The target is a histidine triad (HIT) family protein from Pseudomonadota.

Target sequence: MSSALSLESPAVLKHIDIYQTLINRMAANSAACKQWAITLVSAILVFALEKGSAEAAAVAVIPVFMFYFLDTYYLSLERKFRGAYSSFLDKLHGSTLNINELYRVTVDRKLPTNFLSALLSWSVWPFYLGMMGLALLGVIW

Starting binder: QEHFVFKAAKNNPKIYVVAEPLAFLQHFGEYMHEHRRRRHMREDIKRIKESGGKGAEEAIEKRQAN

Backbone model:
Amino acid sequence: MSSALSLESPAVLKHIDIYQTLINRMAANSAACKQWAITLVSAILVFALEKGSAEAAAVAVIPVFMFYFLDTYYLSLERKFRGAYSSFLDKLHGSTLNINELYRVTVDRKLPTNFLSALLSWSVWPFYLGMMGLALLGVIW
Amino acid sequence: QEHFVFKAAKNNPKIYVVAEPLAFLQHFGEYMHEHRRRRHMREDIKRIKESGGKGAEEAIEKRQAN
């Protein structure tokens, strides 16, 4: 059974589950960034508009930038884990996977542009651009 | 329920102007998260089907149930 590292092996199925868990956790963290950004910006804008204070509204710019980069960070991690997952499956198909690689999460060494690519992702930048627009509207008004 | 902005907007017209865009952005963010999740699920199922085997069938069935 030295070639028992197949999709039918319980150890392989568990390893697949570990990758999926990590990927889903990063995606959930990304979603949480958006929820916190909405909540915090909304509270700041409501307060600032009630006071009529442009300075109070400008504070909302800070969490928009903060959560934009944090969301991007979690997206970049998700992509790295997906890359490692793809590499694991390719090695599994070629029967080159060894025991030391099982139960170990390896991150595919992608070019540093993974963060820049995540910054410009369709699932990230339009949301934070809209949030920034609303914060700046609160400042001008 | 998460619309304290709309409650505040009842007494302040300036808040009303931002309340609708904020709600739209919240729904847009939820939509993008769900779209990304569904796309990755479809890619996972496709890759598992290409692998074949008994474990592939169980993994596909488990993912489709969620």

All structures and binding outcomes here are computed predictions, not measurements.

Is predicted binding to the target diminished in the binder's V5L/I15W variant?

Result: Yes, so the starting design remains the parent, the sequence on which the next round builds. Binder V5 and I15 both rest on target V46, and I15 also meets target L49 and E50. The variant cannot be placed reliably; one or both larger side chains may crowd this patch.

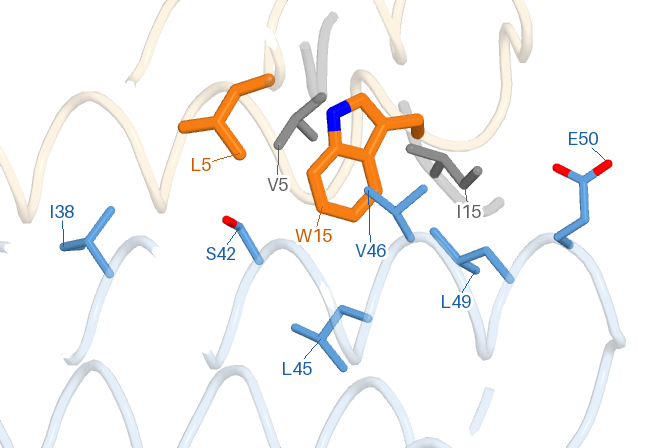
V5L/I15W near target V46, L49 and E50, with old side chains gray, new ones orange and target residues blue. Dashes in these pictures mark polar contacts in a single prediction; the text goes by what most predictions agree on, which may be fewer bonds.

What outcome would you predict for H33W on complex formation?

Result: Complex formation is predicted to be disfavoured, and the edit is dropped. Binder H33, in helix 2, lies against target A27 and A31. Tryptophan may be too bulky for that close approach, though there is no dependable model to confirm it.

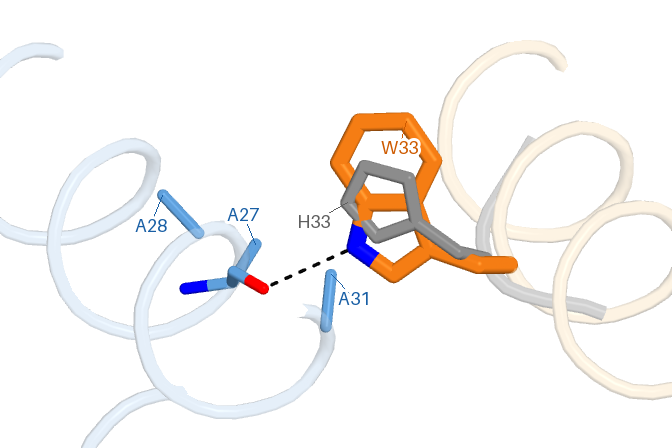
H33W beside target A27, A28 and A31.

What would you expect R36K/A56L to do to binding strength, if anything?

Result: Probably little; the prediction is similar and the parent stays. Binder K36 keeps the salt bridge to target E78 but loses arginine's hydrogen bonds to target S30 and S123. Binder L56 settles against target L7, I16 and L92, so gains and losses may cancel.

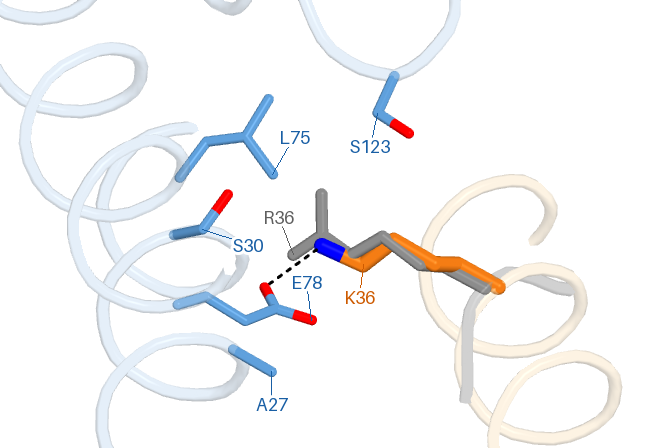
R36K near target S30, E78 and S123.

What does R36Y do to binding?

Result: It leaves predicted binding about the same and is not kept. Tyrosine leans on target S123, giving up the salt bridge to target E78 but also removing a positive charge near target K34. That relief might offset the loss.

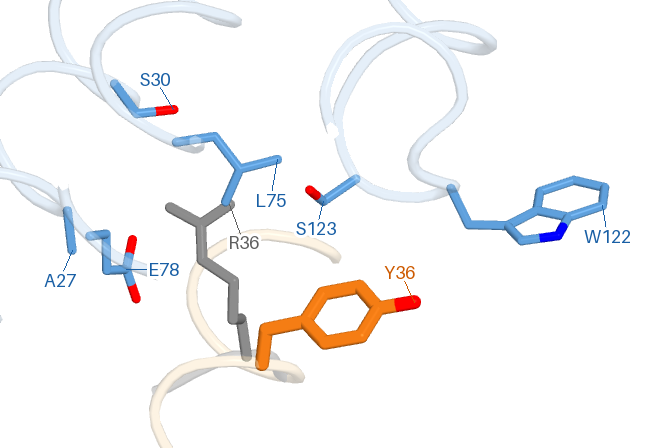
R36Y near target E78, W122 and S123.

Is modelled binding diminished in the D44M/R47Q variant?

Result: No, it is about level, and the parent stands. Binder M44 makes fuller contact with target Q20 and Y85 than aspartate does. Binder Q47 forfeits the salt bridge to target D90 but touches target Y85 and hydrogen-bonds to S86, apparently an even trade.

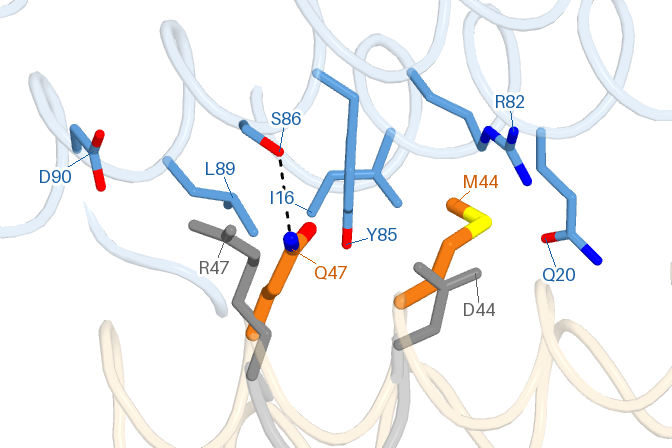
D44M/R47Q among target Q20, Y85, S86 and D90.

How would you predict G29F/M32H affects complex formation?

Result: It is predicted to be disfavoured, so neither edit stays. Binder G29 grazes target K34 and F127, while binder M32 lies on target W122 and S123. With no trustworthy placement for the variant, crowding by phenylalanine and loss of methionine's flexible fit are both plausible.

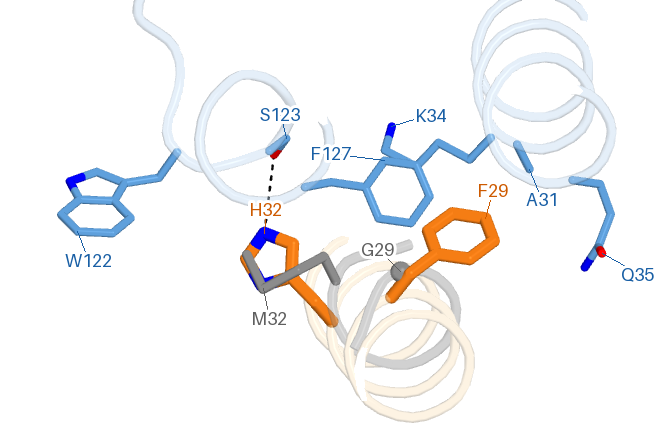
G29F/M32H near target K34, W122, S123 and F127.

Would you expect F4A to change the strength of binding?

Result: Probably not; predicted binding holds, and the parent is retained. Alanine gives up the ring's contacts with target S42 and A43, suggesting that this helix 1 side chain contributes little.

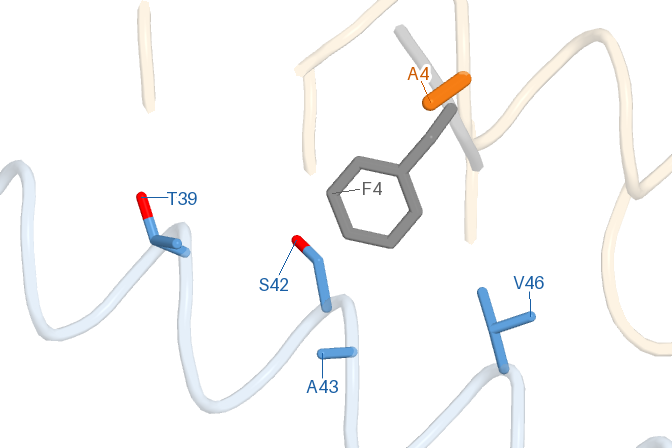
F4A opposite target S42, A43 and V46.

What does G29K/R47M do to binding?

Result: It greatly impairs predicted binding and is discarded. No reliable complex emerges. Lysine could bring bulk and like charge close to target K34, and methionine cannot keep the salt bridge to target D90. Losing that bridge is tolerated in D44M/R47Q, which casts suspicion on G29K without isolating it.

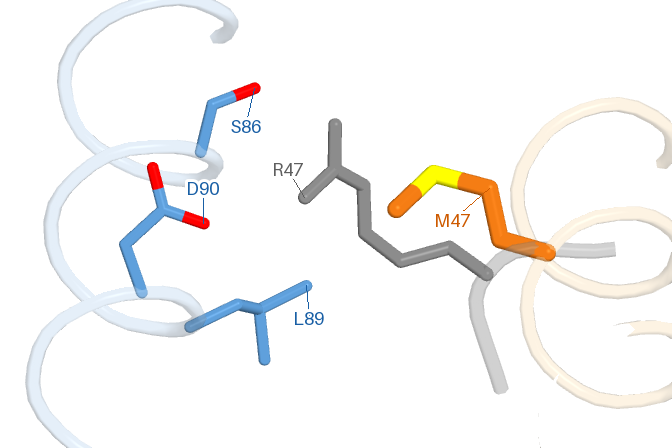
R47M near target S86, L89 and D90, with the variant laid onto the parent's pose.

Is predicted binding diminished in the F28Y variant?

Result: No; it is greatly enhanced, and this variant becomes the parent. Binder F28 sits against target P126 and F127. Tyrosine keeps the P126 contact and adds a hydrogen bond to the backbone of target W122. Its hydroxyl probably anchors a ring otherwise held by nonpolar contact alone.

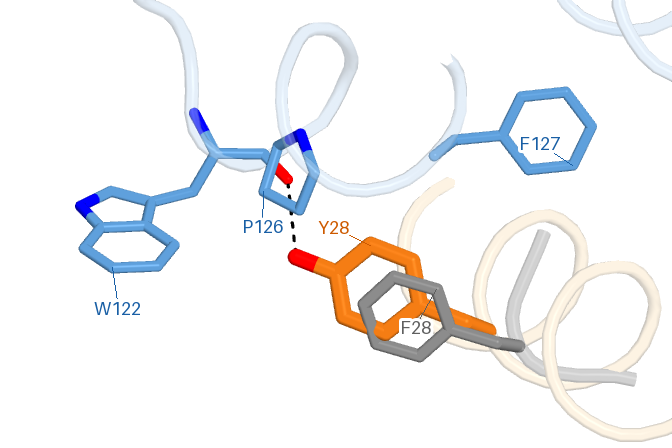
F28Y beside target W122, P126 and F127.

What outcome would you predict for E2L/S51I on complex formation?

Result: Complex formation is predicted to be favoured, and both edits carry forward. Binder L2 reaches target I38, whereas glutamate has no lasting partner. Binder I51 keeps serine's contact with target H93 and adds target L7 and L89. Either edit may help by covering hydrophobic surface.

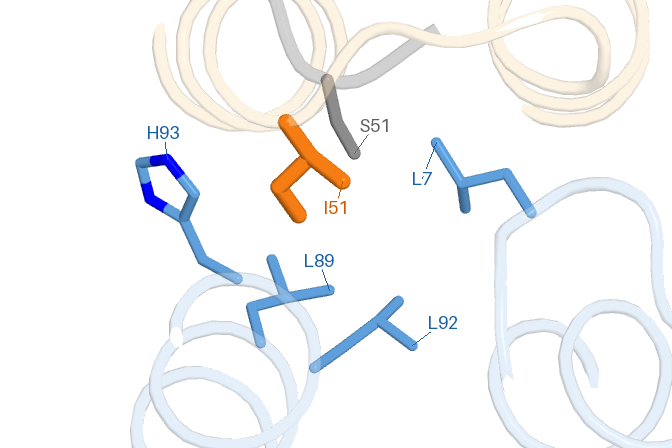
S51I among target L7, L89, L92 and H93.

What would you expect K14L/I51S to do to binding strength?

Result: Weaken it, by prediction, so the parent stays. Binder position 14 meets target W141 as either lysine or leucine, but serine at 51 loses target L89 and only brushes L7 and H93. That lost hydrophobic contact is the likelier cause, though the edits are not separated.

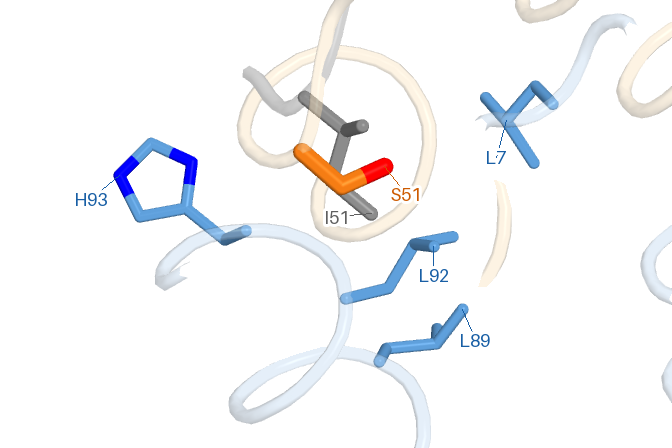
I51S near target L7, L89 and H93.

What does A56V do to binding?

Result: It impairs modelled binding and is dropped. Valine engages target L7 more fully, yet binder K54, E58 and R63 lose contacts with target E8, L13 and Q20, respectively. Since leucine is tolerated here alongside R36K, valine's branching near the backbone may unsettle helix 3 more than its size does.

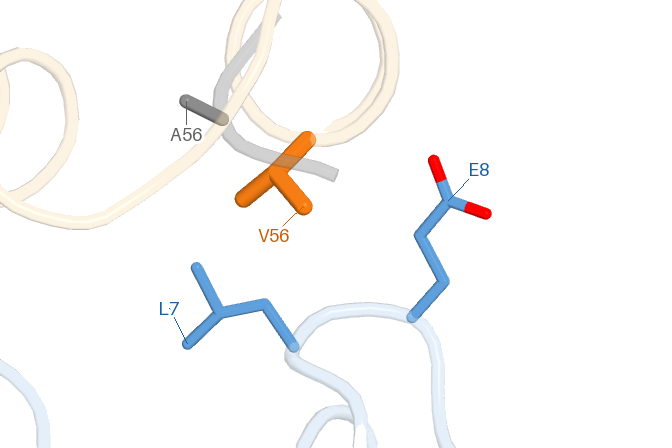
A56V beside target L7 and E8.

Is computed binding diminished in the F4L/L22F variant?

Result: Yes, and the parent stands. Binder L4 has no stable contact. Binder F22 keeps leucine's contacts with target S42, M131 and L134 and adds V41 and L45, but binder V18 leaves target L49. The larger ring may displace its neighbours.

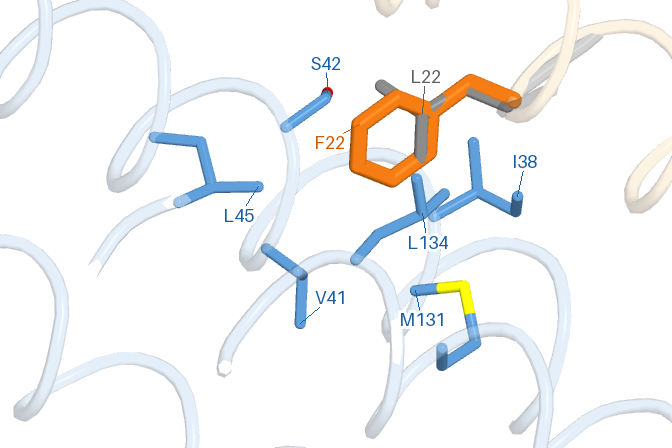
L22F among target V41, S42, L45, M131 and L134.

How would you predict R47K affects complex formation?

Result: It is predicted to be essentially unaffected, and arginine stays. Lysine preserves the salt bridge to target D90, the contact with L89 and one hydrogen bond to S86, so either long, positive side chain seems to suit.

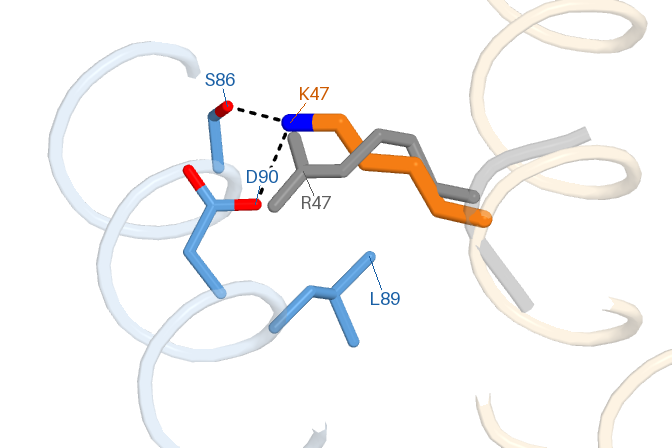
R47K facing target S86, L89 and D90.

Would you expect I48Q/E58K to change the strength of binding?

Result: It is expected to weaken, and neither edit is kept. Binder I48 skims target L7 and Y85, whereas glutamine hydrogen-bonds to Y85. However, binder K58 loses glutamate's contact with target L13, and contacts with target E8 and Q20 also lapse, perhaps outweighing the new bond.

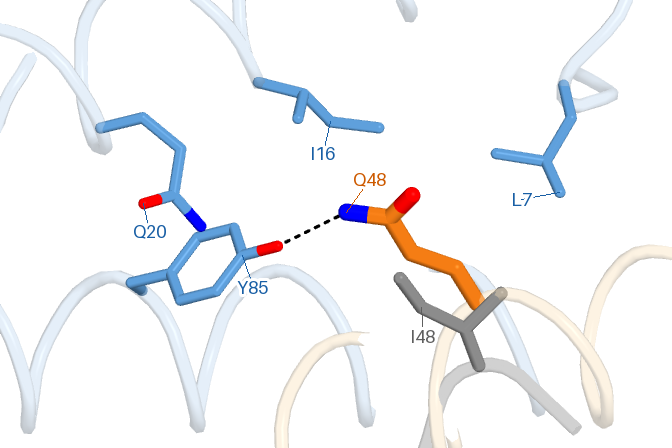
I48Q near target L7, Q20 and Y85.

What does F4L alone do to binding?

Result: It leaves predicted binding about unchanged and is not adopted. Like alanine, leucine lets go of target S42 and A43 at little cost. This points to L22F as the harmful edit in F4L/L22F.

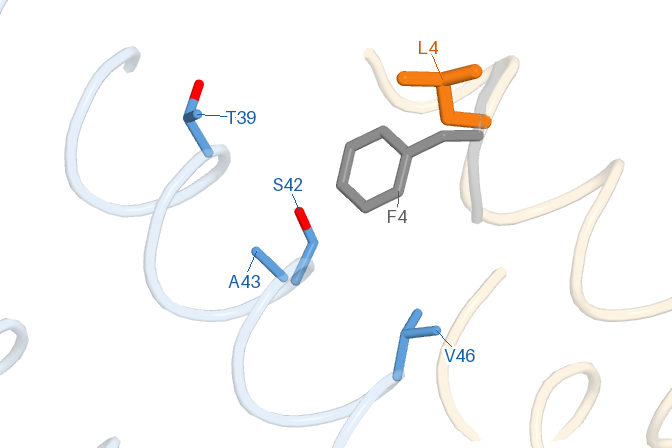
F4L opposite target S42, A43 and V46.

Is predicted binding diminished in the G29A variant?

Result: No, it is much the same, and the parent keeps glycine. The added methyl group nestles against target K34 and F127. Given the poorer variants containing phenylalanine or lysine here, there may be room for only a small residue.

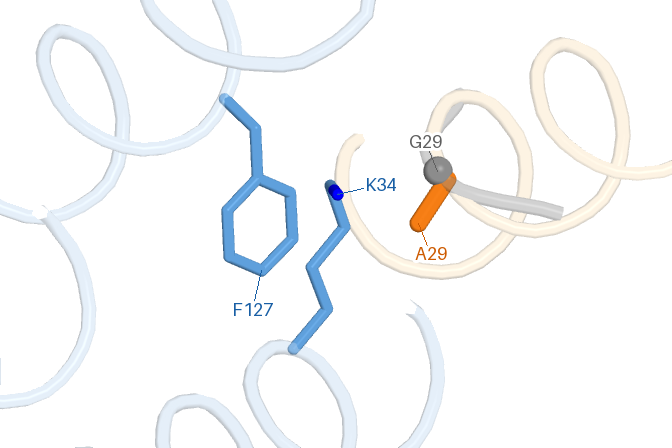
G29A beside target K34 and F127.

What outcome would you predict for K62I/R63I on complex formation?

Result: Complex formation is predicted to be favoured, and both edits are kept. Binder I62 rests on target L13 and D17, where lysine hardly reaches L13. Binder I63 still touches target Q20, giving up a hydrogen bond but removing a positive charge near target R82. Closer packing, reduced repulsion or both may explain the gain.

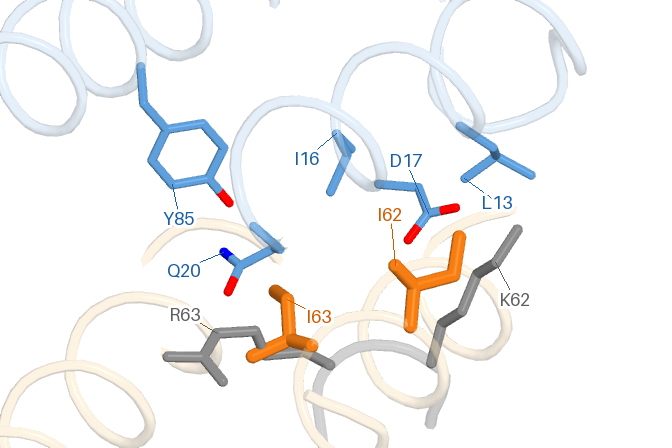
K62I/R63I along target L13, D17 and Q20.

The best design overall carries E2L/F28Y/S51I/K62I/R63I and is predicted to bind far better than the start, with a confidently modelled interface.

Final binder: QLHFVFKAAKNNPKIYVVAEPLAFLQHYGEYMHEHRRRRHMREDIKRIKEIGGKGAEEAIEIIQAN

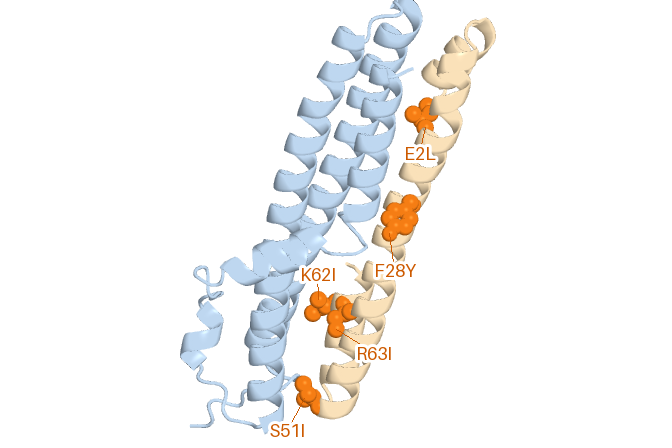
The final complex, with the target pale blue, the binder pale orange and side chains that differ from the start as orange spheres.

What does this target want from a binder?

The predictions favour a long helix 2 carrying most of the interface. The clearest preference is tyrosine at binder position 28, hydrogen-bonded to the backbone of target W122. Aliphatic side chains are favoured at binder 2, on target I38; at 51, on target L7, L89, L92 and H93; and at 62 and 63, along target L13, D17 and Q20. Those gains come in pairs, so individual shares are unknown. Binder positions 4, 36 and 47 tolerate some substitution.

The predictions also favour keeping leucine at binder 22, histidine at 33 and glycine or alanine at 29. They argue against extra bulk at 22 and 33, enlarging 5 and 15 together, valine at 56 and the I48Q/E58K pair. A new contact seems to be of little use when it pulls neighbouring binder residues off the target.